Swapping side chains on a minibinder for a bacterial tetratricopeptide repeat protein

The target is a bacterial tetratricopeptide repeat protein: MSDEFNLNQKSKEAAIREAEAEQKYEKATAKFELGDYDEALMLLRTCISMMPQSWKYHYNIAYIYWRKDLLEVAINHYKLFLKYAPAGDNDRELIKGRILWLESEIKKRRQLR

The starting binder is: MSENLKKLEEALVIMAEAAAGSKEELKKLLKLIDEKLEEAIKNPEAESELADEAFDVIEEAAEKRGHFPFSSRKRRR

Backbone model:
């Protein structure tokens, strides 16, 4: 096969994978809106496995982990959001502050043990 | 003021600056932060509760500006 044919095949496979991830993401959105956070979480984990650099998946899964009181996991995903999100993303500054807040909460809990 | 409360204040100010939709709203959020932290200095046992109260108000403001999970800006077909 030519290099051009191989690049086109990889581009098609990536587009299919992205479309499948987006379909699961829409399902995750619906579950989240119904308050079914456990299923929304599992769907988002699948989305991330398919598209590991999608900052919107990391943004949303971090929120769910935070609400489940899994603060370290939430922080890790917020940091991945900051890593992959474009510099102009409107949520970047809020999430920087939220990371600082969550890190302070973890430290406080460790001192109280 | 405790080291933890100082770090919480830094986080709250950053979040308020990001959450406010106007200079008037920012001024209100910063005043709230100052009031809760000053009360926490006078009553250290309520420190976490007072910081949480400020945090909740700021996060609510952020949600009104569209800073929430699965917001319409992030729901694309």
């Amino acid at each position: 096969m030519s290099d051009e044919f191989n690049l086109n095949q990889k581009s098609k496979e990536a587009a299919i994978r992205e479309a499948e991830a987006e379909q699961k993401y829409e399902k995750a959105t619906a579950k989240f809106e119904l308050g079914d956070y456990d299923e929304a979480l599992m769907l988002l984990r699948t989305c991330i496995s398919m598209m590991p650099q999608s900052w919107k998946y990391h943004y949303n899964i971090a929120y769910i982990y935070w609400r489940k009181d899994l603060l370290e996991v939430a922080i890790n995903h917020y940091k991945l959001f900051l890593k992959y999100a474009p510099a102009g993303d409107n949520d970047r500054e809020l999430i920087k502050g939220r990371i600082l807040w969550l890190e302070s909460e973890i430290k406080k809990r460790r001192q109280l043990r | 003021m405790s080291e933890n409360l100082k770090k919480l204040e830094e986080a709250l100010v950053i979040m308020a600056e990001a959450a406010a939709g106007s200079k008037e709203e920012l001024k209100k959020l910063l005043k709230l932060i100052d009031e809760k932290l000053e009360e926490a200095i006078k009553n250290p046992e309520a420190e976490s509760e007072l910081a949480d109260e400020a945090f909740d108000v700021i996060e609510e403001a952020a949600e009104k500006r569209g800073h929430f999970p699965f917001s319409s800006r992030k729901r694309r077909r």

Every structure here is a computer model, and every effect on binding is predicted from those models rather than measured.

What happens when the binder's aspartate 52 goes to asparagine, phenylalanine 70 to tyrosine and lysine 74 to leucine? Predicted affinity decreases sharply, and the starting design remains the incumbent. The mutant cannot be placed reliably, so only the old contacts offer clues. Asp52 sits near the target's like-charged Glu105. Phe70, in a binder loop, nestles among the target's Tyr25, Ala28, Thr29, Phe32, Leu44 and Asn60, while Lys74 forms salt bridges with its Asp89 and Asp91. Adding a hydroxyl to that pocket or removing those bridges could be costly, but neither change is isolated.

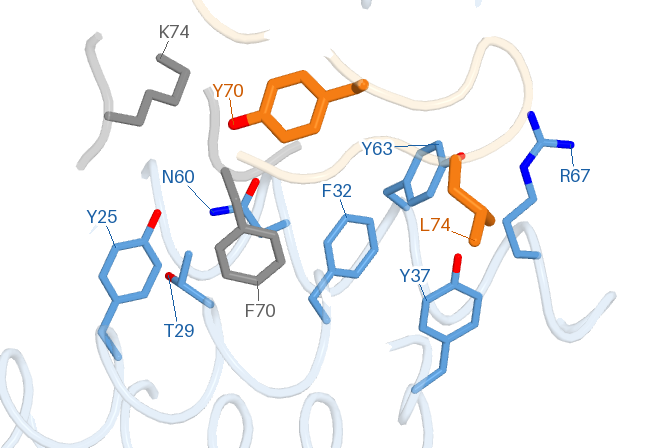
Phenylalanine 70 to tyrosine and lysine 74 to leucine are overlaid on the earlier pose near the target's Tyr25, Phe32 and Tyr63, with old side chains gray, new ones orange and target residues blue. In every panel, a dashed line is a polar contact in that particular model; the text goes by what most predictions agree on, which may be fewer bonds.

How does isoleucine 14 to glutamate fare in the binder's first helix? This mutant is a far poorer predicted binder, with no dependable pose. Ile14 rests on the target's Gly97, where the lack of a side chain leaves the helix surface open to close packing. A carboxylate there would probably shed water without finding a compensating partner.

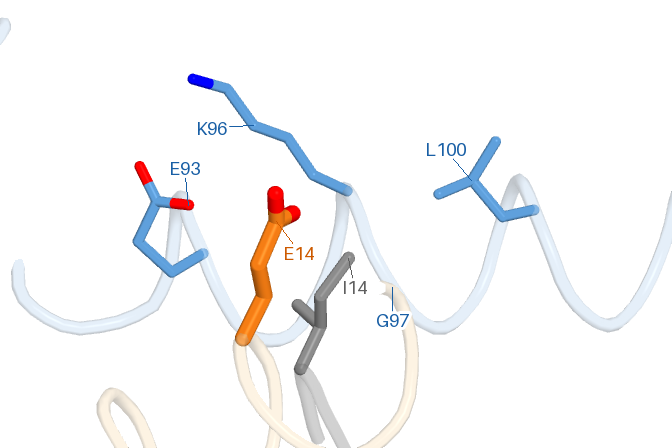
Isoleucine 14 to glutamate is shown with the target's Glu93, Lys96, Gly97 and Leu100.

One turn along, what does alanine 18 to leucine do? It is predicted to weaken binding greatly, and the pose becomes uncertain. The binder's Ala18 lies against the target's Glu93 and Leu94. Both side chains are nonpolar, so size is the likely problem: a methyl group fits where a leucine may push the helices apart.

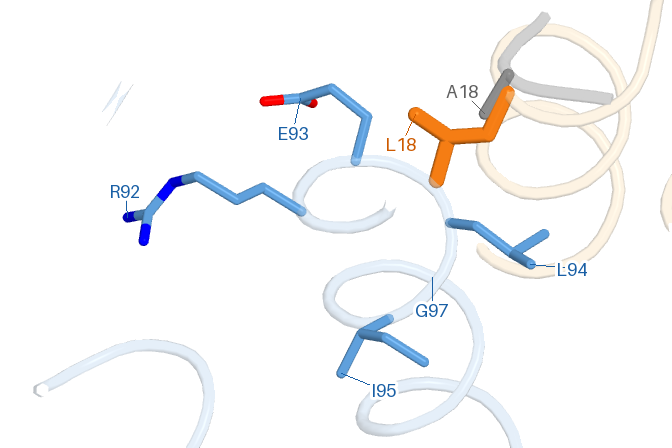
Alanine 18 to leucine is superimposed on the earlier pose beside the target's Glu93, Leu94 and Gly97.

Back in the binder's loop, what comes of lysine 74 to tryptophan? Predicted affinity falls steeply, and no convincing complex emerges. Besides pairing with the target's Asp89 and Asp91, the lysine lies along its Lys56 and Tyr59. Tryptophan offers no charge, and its rigid rings may be hard to accommodate.

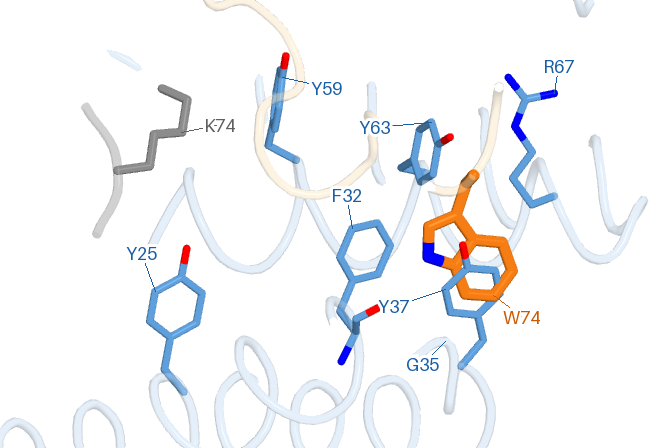
Lysine 74 to tryptophan is laid onto the earlier pose, with the target's Tyr25, Phe32, Tyr59 and Tyr63.

What about phenylalanine 55 to methionine, in the binder's third helix? The swap is predicted to diminish binding. Methionine touches the same target residues, Trp66 and Trp101, but a flexible chain probably fits between them less well than a flat ring. Elsewhere, the binder's Leu8 loses the target's Ser104, and its Lys74 loses Tyr59.

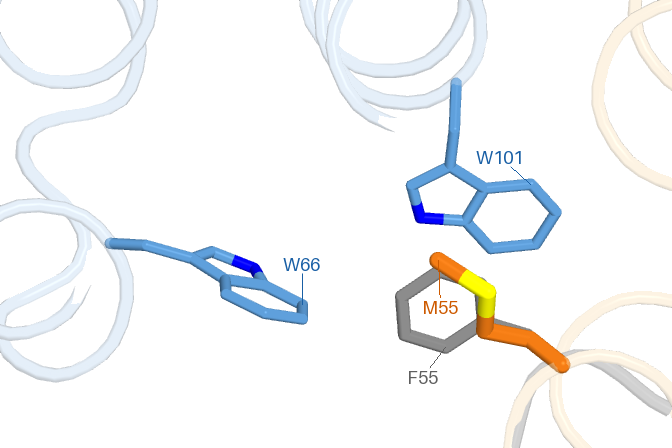
Phenylalanine 55 to methionine is shown with the target's Trp66 and Trp101.

Suppose the binder's phenylalanine 55 goes to leucine, proline 69 to methionine and lysine 74 to tyrosine? The result is a much poorer predicted binder. Leu55 keeps both target tryptophans. Met69 retains the target's Tyr63 but trades Phe32 for Arg98, and Tyr74 finds no lasting partner. The lost ring, the looser loop and the missing salt bridges could each contribute.

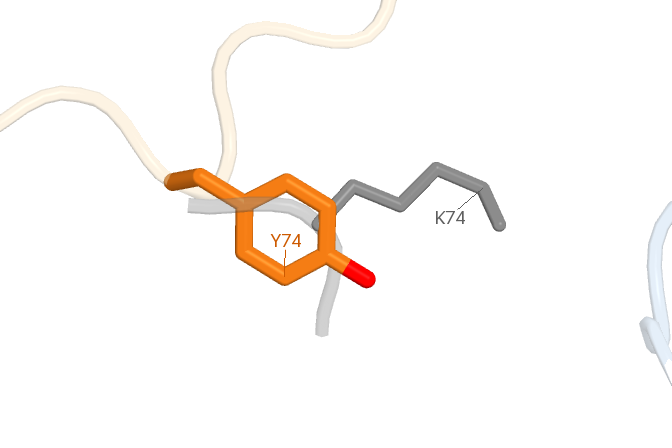
Lysine 74 to tyrosine is shown with the old binder laid onto the new pose and no target residue near enough to draw.

How does the binder respond to phenylalanine 70 to lysine? Predicted affinity decreases drastically, leaving no trustworthy pose. This lone swap puts a charge where the ring meets the target's Tyr25, Ala28, Phe32 and Leu44, which suggests that the pocket needs a nonpolar occupant. Losing that anchor might also disturb the backbone hydrogen bond to the target's Asn60.

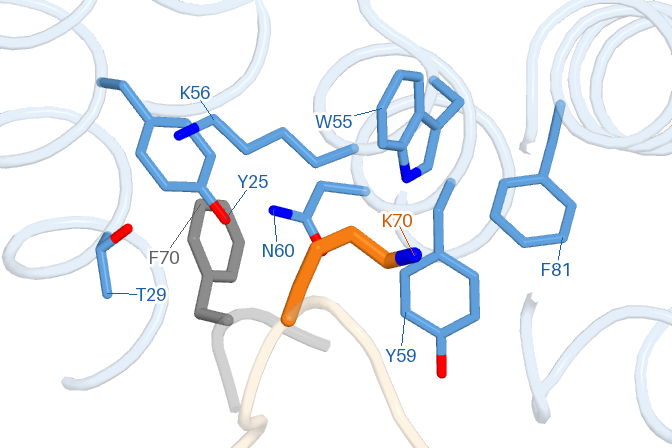
Phenylalanine 70 to lysine is drawn with the target's Tyr25, Thr29, Tyr59 and Asn60.

Near the start of the binder, what is the effect of asparagine 4 to glutamine? It is predicted to weaken binding severely. Asn4 hydrogen-bonds to the target's Ser104 and leans on Lys108. Gln4 keeps that bond and adds one to the serine's backbone, but leaves Lys108. The binder's Met15 loses the target's Arg98 and Trp101, while its Glu59 gains Trp66 and its Phe70 gains Ile64. These mixed changes do not explain so large a drop.

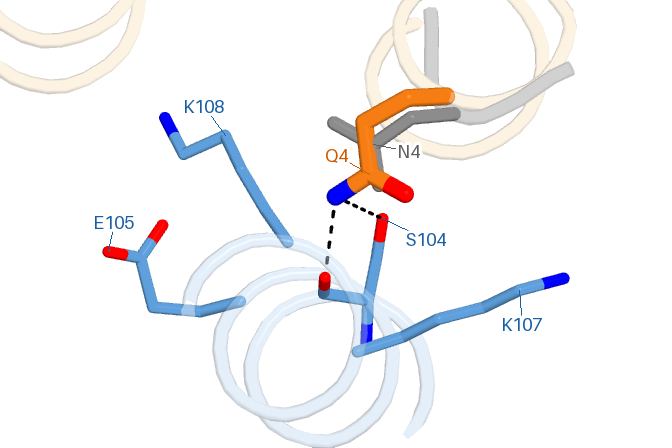
Asparagine 4 to glutamine appears with the target's Ser104, Lys107 and Lys108.

What follows from alanine 51 to leucine in the binder's third helix? This swap is predicted to strengthen binding, and the mutant becomes the incumbent. Both residues touch the target's Trp101, but leucine can plausibly cover more of its broad ring. The binder's first helix adjusts too: Lys7 reaches the target's Leu100, and Asn4 moves its hydrogen bond to the backbone of the target's Ser104. The binder's Met15 leaves Arg98 and Trp101, as in the previous mutant, so that loss alone is a poor guide to the outcome.

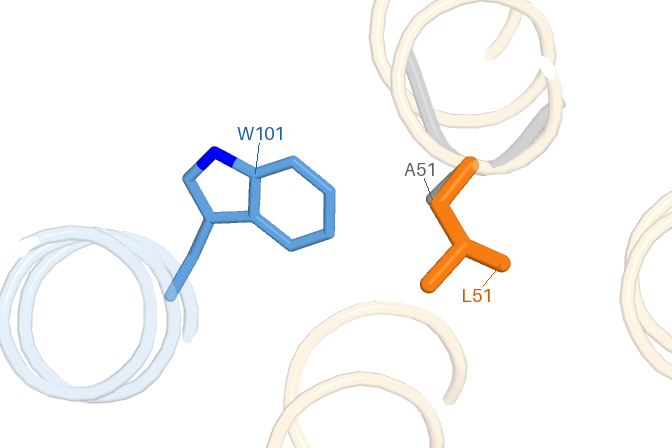
Alanine 51 to leucine is shown against the target's Trp101.

With Leu51 in place, where does the binder's arginine 73 to histidine lead? Predicted affinity is essentially unchanged, and the incumbent stays. The arginine forms a salt bridge with the target's Asp91, whereas histidine only grazes Asp89 and Asp91. The bridge seems dispensable, although a new contact between the binder's Arg75 and the target's Thr29 may compensate.

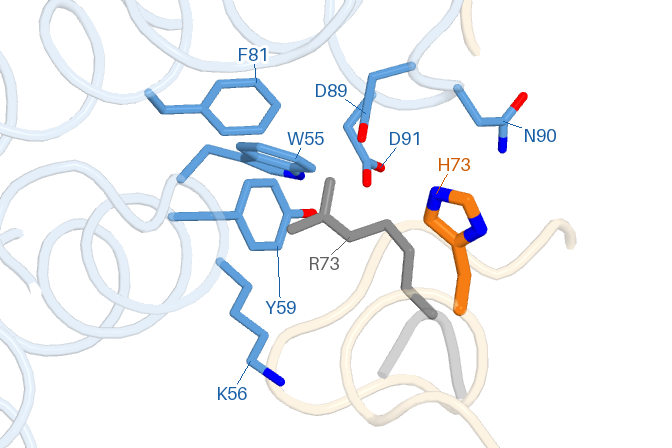
Arginine 73 to histidine is shown near the target's Tyr59, Asp89 and Asp91.

What if the binder's leucine 8 goes to asparagine, leucine 12 to proline and phenylalanine 70 to glutamine? Together they are predicted to diminish binding heavily, and the complex cannot be modelled with confidence. Both leucines pack on the target's Trp101. Proline tends to break a helix, and glutamine brings a polar amide into the pocket by the target's Phe32, so several causes are plausible.

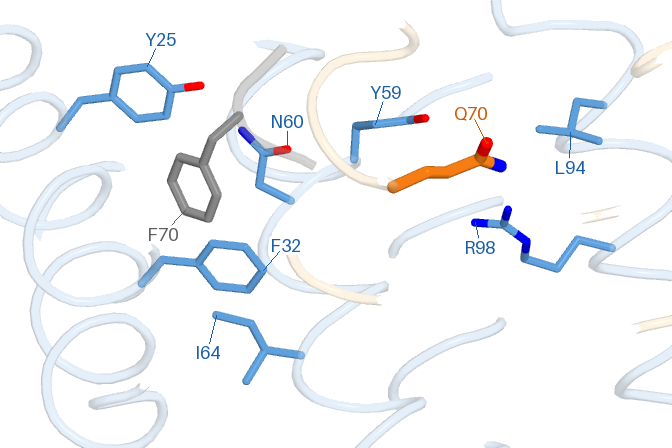
Phenylalanine 70 to glutamine is overlaid on the earlier pose among the target's Tyr25, Phe32, Asn60 and Ile64.

How do the binder's serine 48 to aspartate, histidine 67 to glycine and lysine 74 to phenylalanine work together? Predicted affinity decreases by a wide margin. Asp48 turns a hydrogen bond with the target's Lys108 into a salt bridge, and Phe74 touches the target's Tyr25 and Asn60 as well as Lys56. Gly67, however, gives up the histidine's hydrogen bond to Asp91 and its packing on Asn90 and Leu94. The binder's Asn4 and Lys7 also lose contacts. The glycine is a reasonable suspect, but is not tested alone.

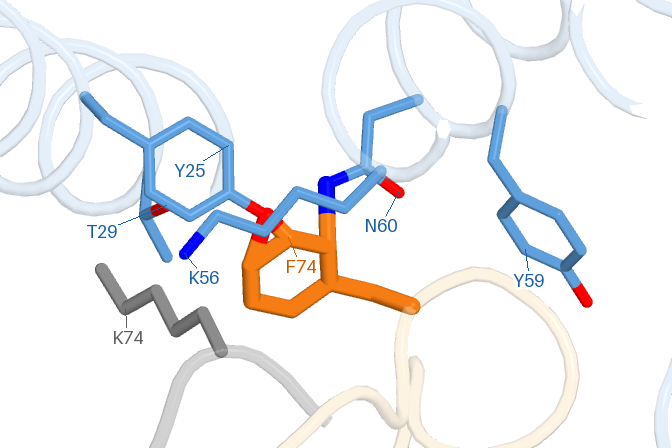
Lysine 74 to phenylalanine is shown with the old binder laid onto the new pose, near the target's Tyr25, Lys56 and Asn60.

What does the binder's phenylalanine 55 to valine bring? It makes a poorer predicted binder. Valine still reaches the target's Trp66 and Trp101, but with less surface. The binder's Asn4 and Lys7 lose contacts, while its Met15 regains the target's Arg98 and its Glu47 pairs with Lys108. Taken with the methionine result, this suggests that the tryptophans favor an aromatic neighbor.

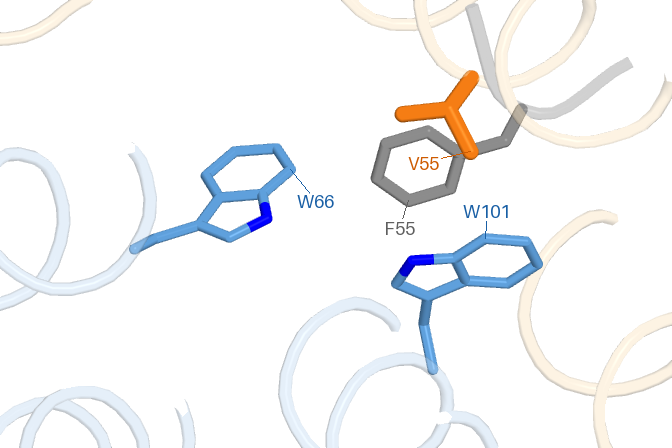
Phenylalanine 55 to valine is drawn beside the target's Trp66 and Trp101.

And the binder's lysine 74 to isoleucine? Predicted binding holds about level, so the incumbent is kept. In that design the lysine only packs on the target's Lys56, without its earlier salt bridges, and isoleucine merely brushes Glu22. There may be little to lose here. Charge is evidently not always needed, so the tryptophan result could reflect bulk or the different background.

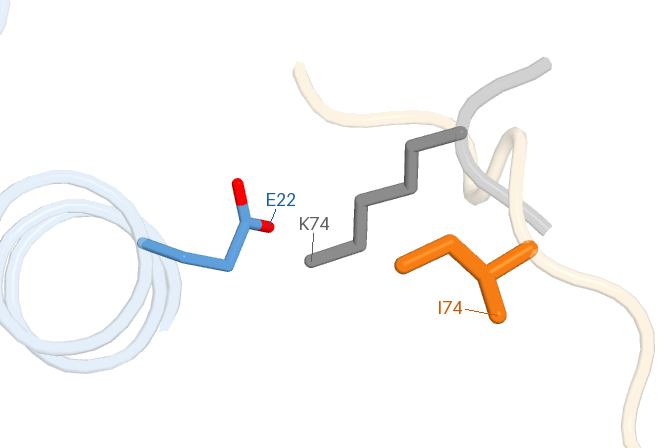
Lysine 74 to isoleucine is shown with the old binder laid onto the new pose, beside the target's Glu22.

What results from the binder's methionine 15 to tryptophan, phenylalanine 55 to methionine and phenylalanine 70 to proline? The mutant is a far poorer predicted binder and has no reliable pose. Tryptophan may crowd the target's Leu94 and Gly97, where Met15 lies. Met55 is already unfavorable alone in the starting design, and proline can neither fill Phe70's pocket nor donate a backbone hydrogen bond. Their shares cannot be separated.

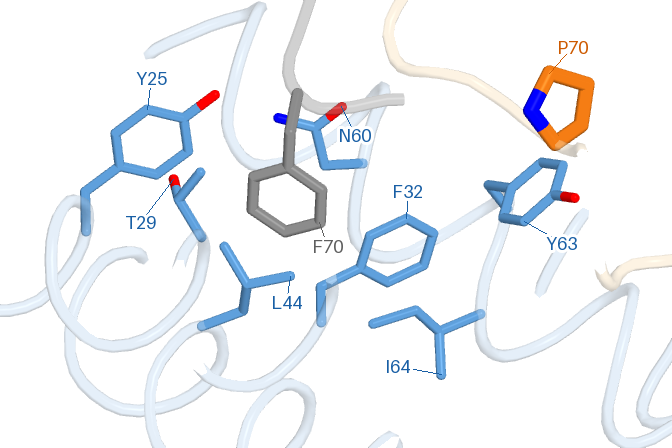
Phenylalanine 70 to proline is superimposed on the earlier pose among the target's Tyr25, Phe32, Leu44 and Asn60.

How does the binder fare with leucine 8 to lysine, phenylalanine 68 to arginine and arginine 73 to histidine? The combination is predicted to boost binding, and it becomes the incumbent. Lys8 preserves leucine's packing on the target's Trp101 and Ser104 and adds a salt bridge with Glu105, though it also nears the like-charged Lys108. Position 68 only skims the target's Tyr59 before and after, His73 has no stable contact, and the binder's Asn4 and Lys7 lose some of their hold. Lysine's greasy stem and charged tip offer an appealing explanation, but no mutant isolates it.

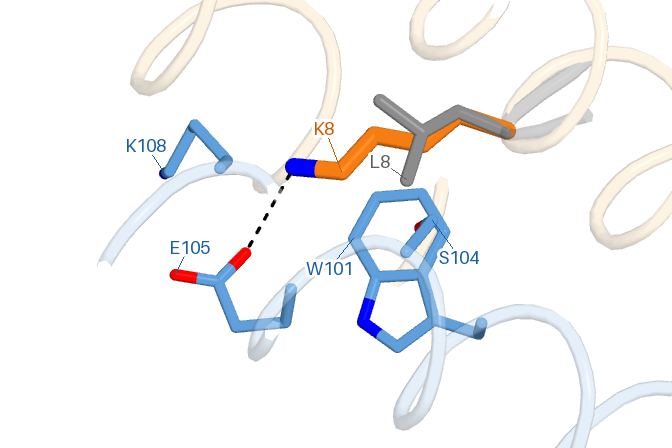
Leucine 8 to lysine is shown with the target's Trp101, Ser104, Glu105 and Lys108.

What changes with the binder's arginine 75 to glutamine? Predicted affinity stays much the same, and the swap is not kept. The arginine has no persistent target contact and glutamine scarcely reaches the target's Lys56, consistent with a position outside the main interface.

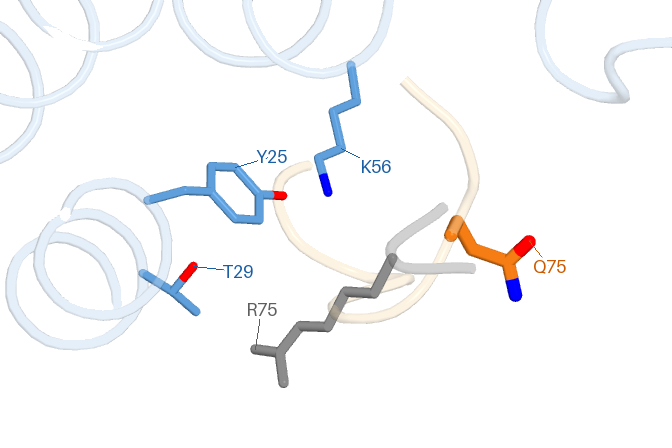
Arginine 75 to glutamine is drawn near the target's Tyr25, Thr29 and Lys56.

The best design overall therefore carries leucine 8 to lysine, alanine 51 to leucine, phenylalanine 68 to arginine and arginine 73 to histidine. It is a far better predicted binder than the start, with a confidently modelled interface: MSENLKKKEEALVIMAEAAAGSKEELKKLLKLIDEKLEEAIKNPEAESELLDEAFDVIEEAAEKRGHRPFSSHKRRR

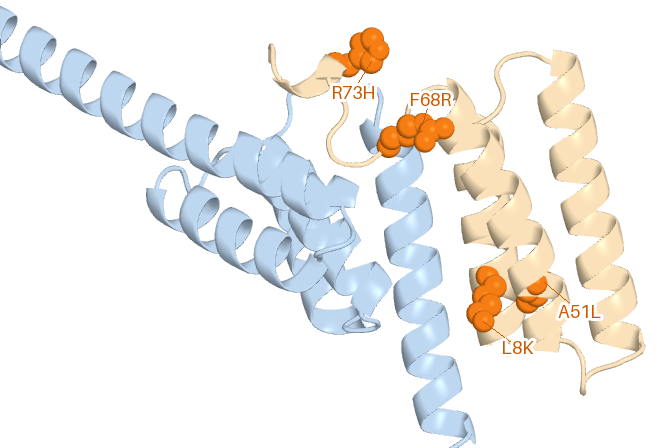
The final complex has the target in pale blue, the binder in pale orange and the changed side chains as orange spheres.

For this target, the predictions favor nonpolar cover around its Trp66 and Trp101, with phenylalanine at binder position 55 and leucine at 51. Lysine at 8 appears to suit the edge of that patch, beside the target's Glu105. Along the target helix bearing Leu94 and Gly97, they favor a nonpolar binder residue at 14 and a small one at 18. In the binder's loop they favor Phe70 in the pocket by the target's Tyr25, Phe32 and Leu44, with His67 and Pro69 as likely supports. Binder positions 73 and 75 look tolerant. The predictions argue against glutamate at 14, lysine at 70, extra bulk at 18, glutamine at 4, methionine or valine at 55, and probably large rings at 74.